Student: How does an antibody grip a mostly helical surface where leucines and phenylalanines lie among charged side chains and exposed backbone? That is the problem posed by this MerR family transcriptional regulator from Mycobacteriaceae.

The target is: MSEYRLEDLARISGVSARNIRAYRERGLLDSPRRVGRSAYYGERHLAQLTAISQLLAKGFNSAHIAEFFAGLRSGKDLSEASGSTRRTGADQTHRRST

The starting Fv, numbered sequentially along each chain, is: VH: EVKLLESGPGLVQPSQTLSLTCTVSGFSLTSYAVSWVRQPPGKGLEWIAAIWLNGSADYNSALKSRLSINRDTSKSQVFLKMNSLQTEDTAIYFCTRLSIIPILPYWGPGTMVTVSS VL: DIQMTQSPPSLSASLGDKVTITCQASQDVGHLLAWYQQKPGKAPRQLIRYVSILVLGTPSRFSGSGSGRDFSFSISNVASEDIASYYCLQFNFPFTFGAGTKLEIK

Tutor: All structures and binding outcomes here are computational estimates, with nothing measured. Initially, heavy CDR-H2 holds target A57 through F60, CDR-H3 meets target L55, F60, H64 and F68, and the light chain mainly covers target F68 through S79.

Student: Light V51 in CDR-L2 has no steady target contact. What does V51F do?

Tutor: Predicted binding is reduced. The ring reaches target S79 and the pose shifts, suggesting that the bulk is hard to accommodate.

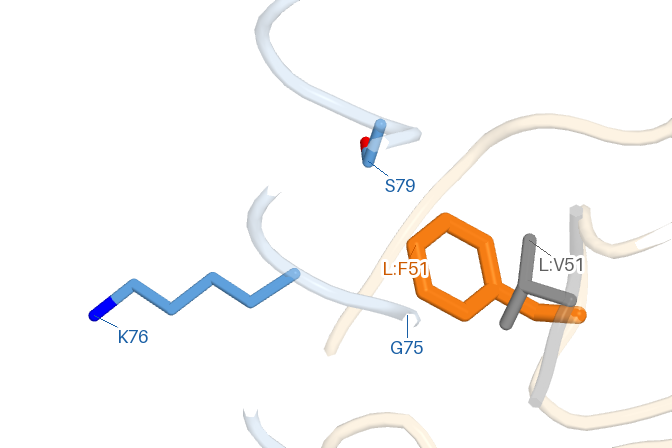
Light V51F is shown near target G75, K76 and S79, with the old side chain gray, the new orange and the target blue. Dashes in these pictures mark polar contacts in a single prediction; the description keeps to bonds found in a majority of the models.

Student: Light H31 packs against target K76 and hydrogen-bonds to S79, while light S52 grazes G75, L78 and S79. What about H31M with S52G?

Tutor: The modelled interface improves, making this the incumbent. Light M31 lies against target G75 and K76, and light G52 skims L78. Methionine may suit the lysine's hydrocarbon stem, but neither mutation is isolated.

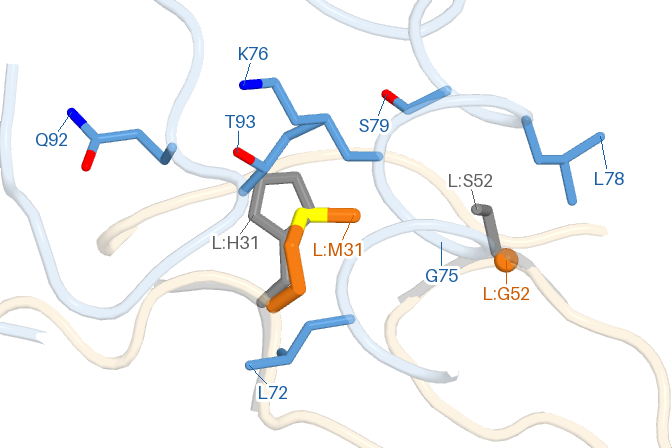
Light H31M and S52G are shown with target G75, K76, L78 and S79.

Student: Heavy I101 in CDR-H3 rests on target F68. How does I101V fare?

Tutor: Predicted binding is essentially unchanged, so the incumbent stays. Valine loses that contact, which apparently contributes little here.

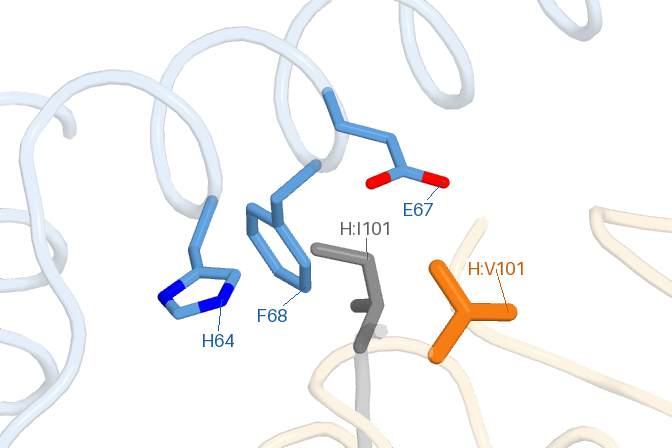
Heavy I101V appears beside target H64, E67 and F68.

Student: Suppose heavy T30D, W52H and N54D accompany light G52S. Heavy T30 has no steady contact, W52 touches target K58 and F60, and heavy N54 hydrogen-bonds to the A57 and K58 backbone. Light G52 brushes target L78.

Tutor: This comes out far behind in the prediction, with no reliable pose to interpret. Disturbing the CDR-H2 grip is one possible cause.

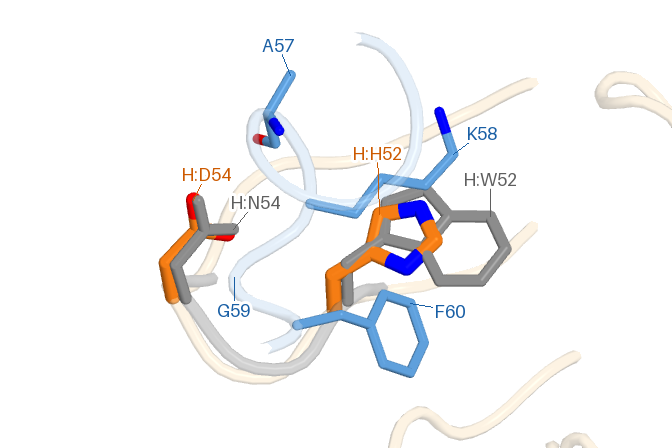
Heavy N54D and W52H are overlaid on the earlier pose beside target A57 through F60.

Student: Light L32 in CDR-L1 contacts target F68 and L72. What follows from L32T?

Tutor: It is predicted to boost binding and is carried forward. Threonine keeps only F68, while light Y50 and F91 gain packing against F68, and light F93 against target L55. The smaller residue probably lets these aromatics settle closer.

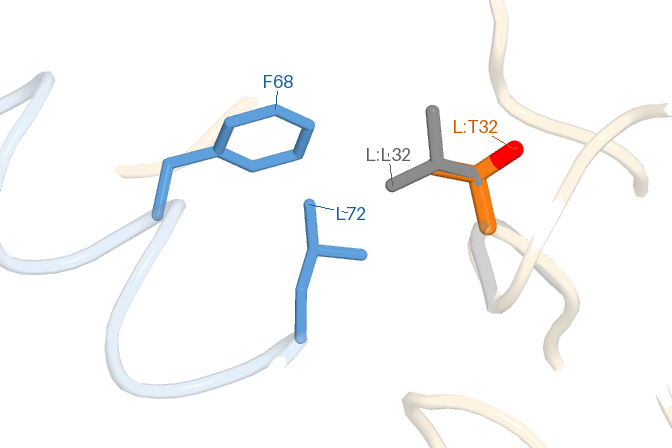
Light L32T is drawn with target F68 and L72.

Student: Heavy I101 now touches target E67 and F68. What does I101V do in this setting?

Tutor: The prediction stays about level, and isoleucine remains. Valine keeps both contacts, so the extra carbon seems dispensable.

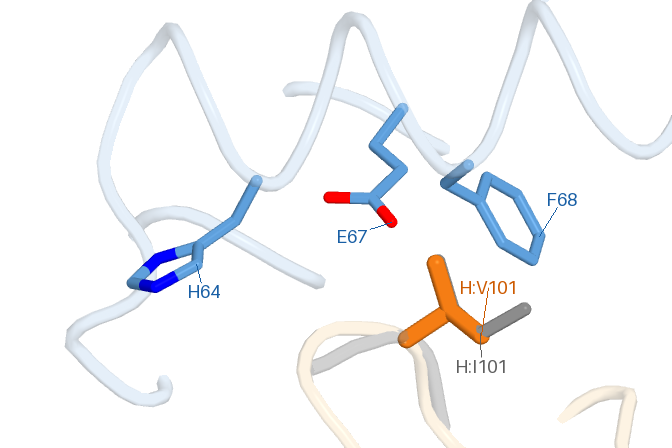
Heavy I101V is shown near target H64, E67 and F68.

Student: Consider heavy N54F, S56A and I100L with light F91V. Heavy N54 bonds to the target backbone, S56 grazes target A57 and K58, and heavy I100 meets H64 and E67. Light F91 touches target F68.

Tutor: The modelled interface deteriorates sharply. Heavy L100 reaches target L55, F60 and F68, but heavy F54 retains only G59, and heavy A56 and light V91 lack steady contacts. The lost hydrogen bonds and aromatic packing plausibly outweigh any gain.

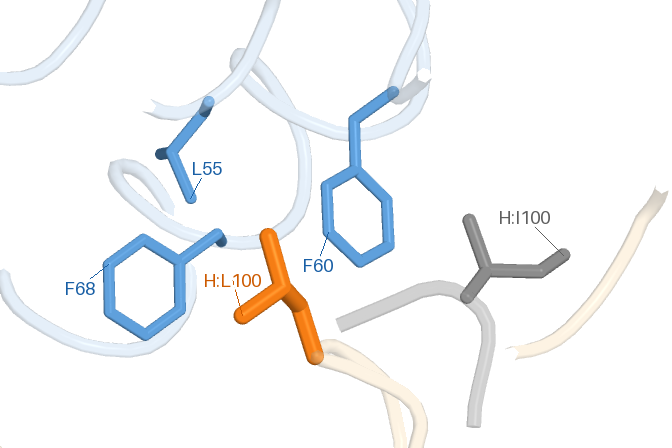
Heavy I100L appears with target L55, F60 and F68.

Student: And heavy I100M alone, replacing the isoleucine against target H64 and E67?

Tutor: Predicted binding hardly moves, and the incumbent stands. Methionine keeps only H64, suggesting that this E67 contact matters little.

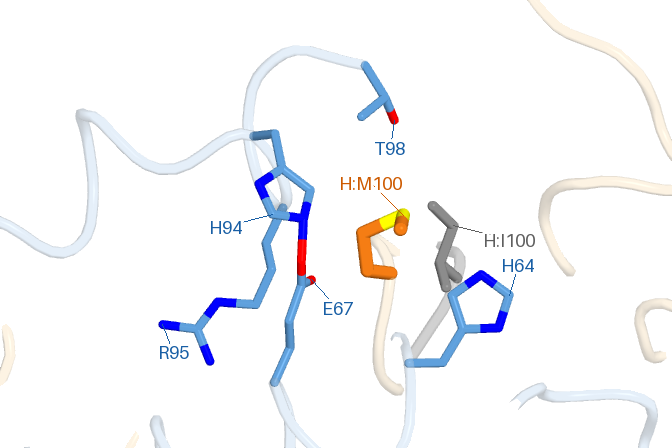
Heavy I100M is drawn near target H64 and E67.

Student: Heavy S56 only brushes target A57 and K58. What about S56N?

Tutor: It roughly ties in the prediction and is not kept. Asparagine hydrogen-bonds to the A57 backbone, perhaps merely repaying the cost of shedding water.

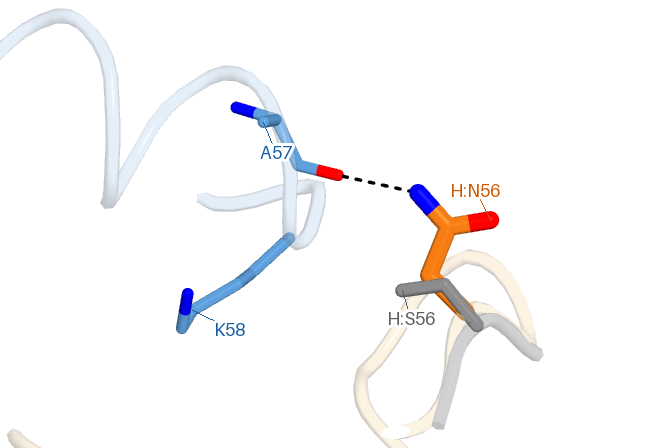
Heavy S56N sits beside target A57 and K58.

Student: Another variant combines heavy D58N and I101L with light G52N and L54I. Heavy D58 forms a salt bridge with target K58, and heavy I101 contacts E67 and F68. Light G52 grazes target L78, while light L54 has no steady partner.

Tutor: Predicted binding is greatly reduced. The pose shifts, heavy L101 moves to target L55 and F60, and light N52 bonds to the G75 backbone. Neutral heavy N58 loses the salt bridge, a possible contributor.

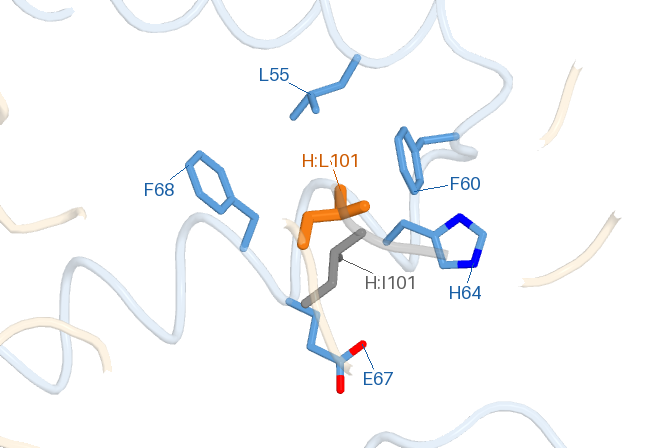
Heavy I101L is shown among target L55, F60, E67 and F68.

Student: Heavy S31 in CDR-H1 makes no lasting contact. Does S31G matter?

Tutor: Predicted binding is about the same, so serine stays. Glycine does not engage the target either.

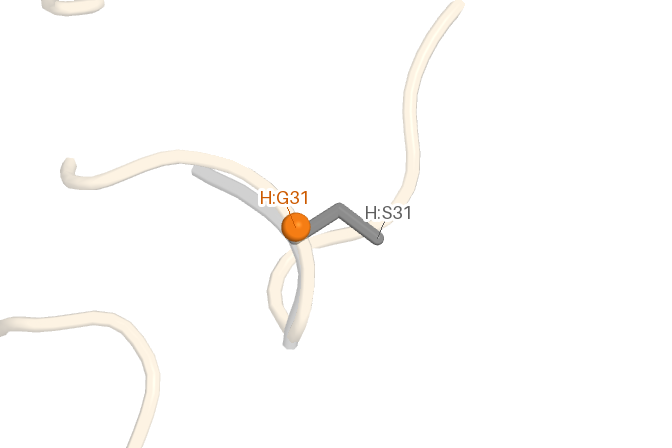
Heavy S31G is shown with no target residue close enough to draw.

Student: What about heavy D58Y with light I53Y, L56T and F93L? Heavy D58 pairs with target K58, light I53 touches S74 and G75, light F93 meets L55 and K58, and light L56 has no steady contact.

Tutor: The variant falls far behind in the prediction. No trustworthy pose emerges, so contacts cannot explain the loss.

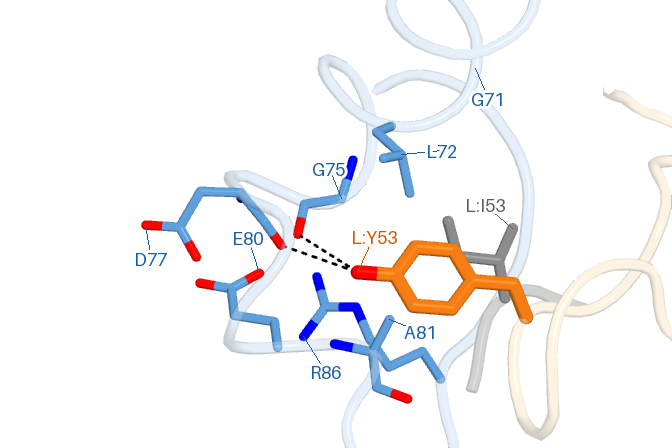
Light I53Y appears near target G71, L72 and G75.

Student: And light L56F alone, at that unengaged CDR-L2 position?

Tutor: The modelled interface is effectively unchanged, and leucine remains. The ring finds no steady partner either.

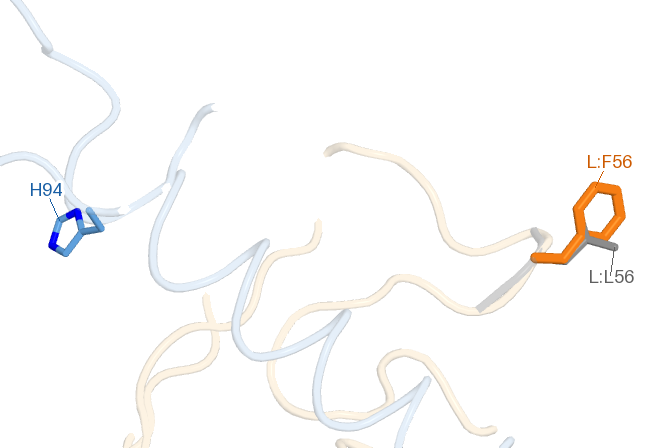
Light L56F is drawn with target H94.

Student: Suppose light L56F joins light M31L, Y50L and F93Q. M31 touches target G75 and K76, Y50 covers target F68, G71 and L72, and F93 meets target L55 and K58.

Tutor: Together they are predicted to diminish binding greatly. Light L31 adds target L72, but light L50 and F91 lose F68, light Q93 disengages, and the heavy D58 salt bridge disappears. Stripping aromatic cover from the hydrophobic patch is a likely cause.

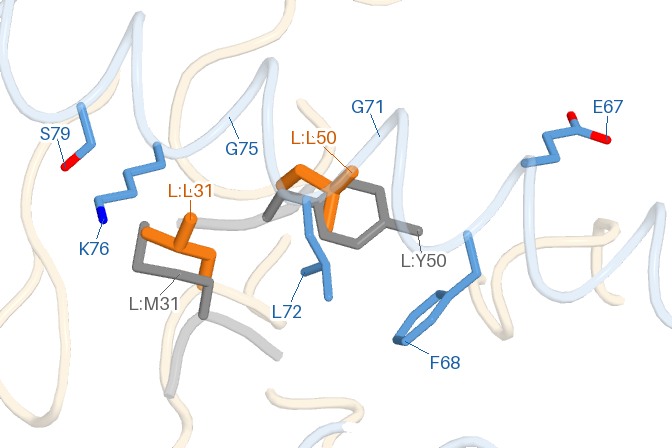
Light Y50L and M31L are shown with target F68, G71, L72, G75 and K76.

Student: How about heavy I100M and I101V with light Y50N and P94L? Heavy I100 contacts target H64 and E67, heavy I101 contacts E67 and F68, and light Y50 covers F68, G71 and L72. Light P94 has no steady contact.

Tutor: Predicted binding is improved, and this becomes the incumbent. Heavy M100 reaches target L55, F60 and F68, while heavy V101 spans F60, H64, E67 and F68. Light N50 keeps only G71, light L94 remains unengaged, and light F93 loses K58. Neither heavy mutation helps alone, so the gain seems to depend on the light mutations or the combination. Perhaps a smaller light residue 50 makes room for CDR-H3.

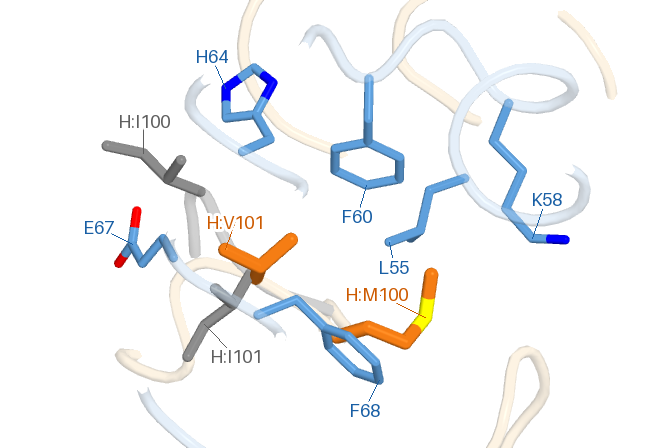
Heavy I100M and I101V appear among target L55, F60, H64, E67 and F68.

Student: What of heavy D58S and V101L with light T32P and F93I? Heavy D58 now only grazes target K58, and V101 has the contacts just described. Light T32 touches target F68, and light F93 meets A51, Q54, L55 and F68.

Tutor: The modelled interface deteriorates severely. The pose shifts, heavy L101 keeps only target E67, light I93 trades A51 and F68 for K58, and light M31 loses L72 and G75. Light P32 and heavy S58 retain their predecessors' contacts. Poorer packing around F68 may be responsible.

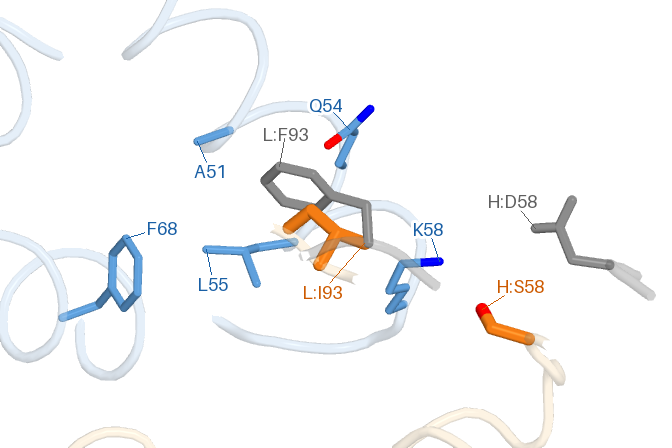
Light F93I and heavy D58S are drawn with target A51, Q54, L55, K58 and F68.

Student: Which design leads overall?

Tutor: The one carrying heavy I100M and I101V with light H31M, L32T, Y50N, S52G and P94L. It comes out far ahead of the start in the prediction, with a confidently modelled interface.

Its sequence is: VH: EVKLLESGPGLVQPSQTLSLTCTVSGFSLTSYAVSWVRQPPGKGLEWIAAIWLNGSADYNSALKSRLSINRDTSKSQVFLKMNSLQTEDTAIYFCTRLSMVPILPYWGPGTMVTVSS VL: DIQMTQSPPSLSASLGDKVTITCQASQDVGMTLAWYQQKPGKAPRQLIRNVGILVLGTPSRFSGSGSGRDFSFSISNVASEDIASYYCLQFNFLFTFGAGTKLEIK

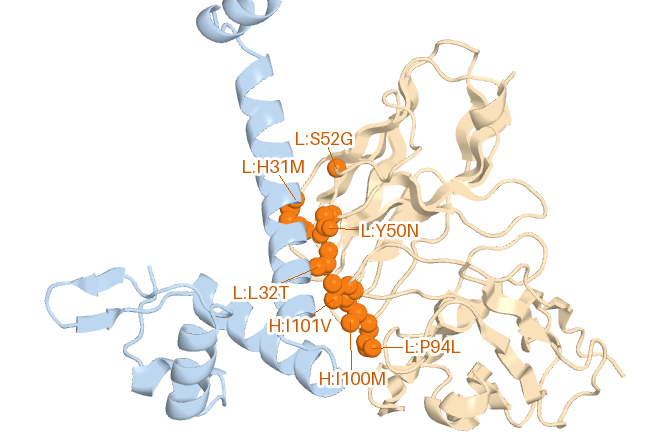
The whole complex shows the target in pale blue, the binder in pale orange and the changed side chains as orange spheres.

Student: So what does this target want from a binder?

Tutor: The predictions favor closely fitted hydrophobic cover over target L55, F60 and F68, from flexible heavy M100, compact heavy V101, and aromatic heavy W52 and light F93. They favor keeping heavy L53 and N54 hydrogen-bonded to the backbone around target K58. On the light chain, they favor small T32 beside target F68, accept N50 alongside the repacked CDR-H3, and place nonpolar M31 and I53 near target G75.

They argue against a bulky ring at light 51. Every variant replacing heavy W52, N54 or D58, or light F91 or F93, also falls far behind in the prediction, although each carries several mutations, so no single replacement can take the blame.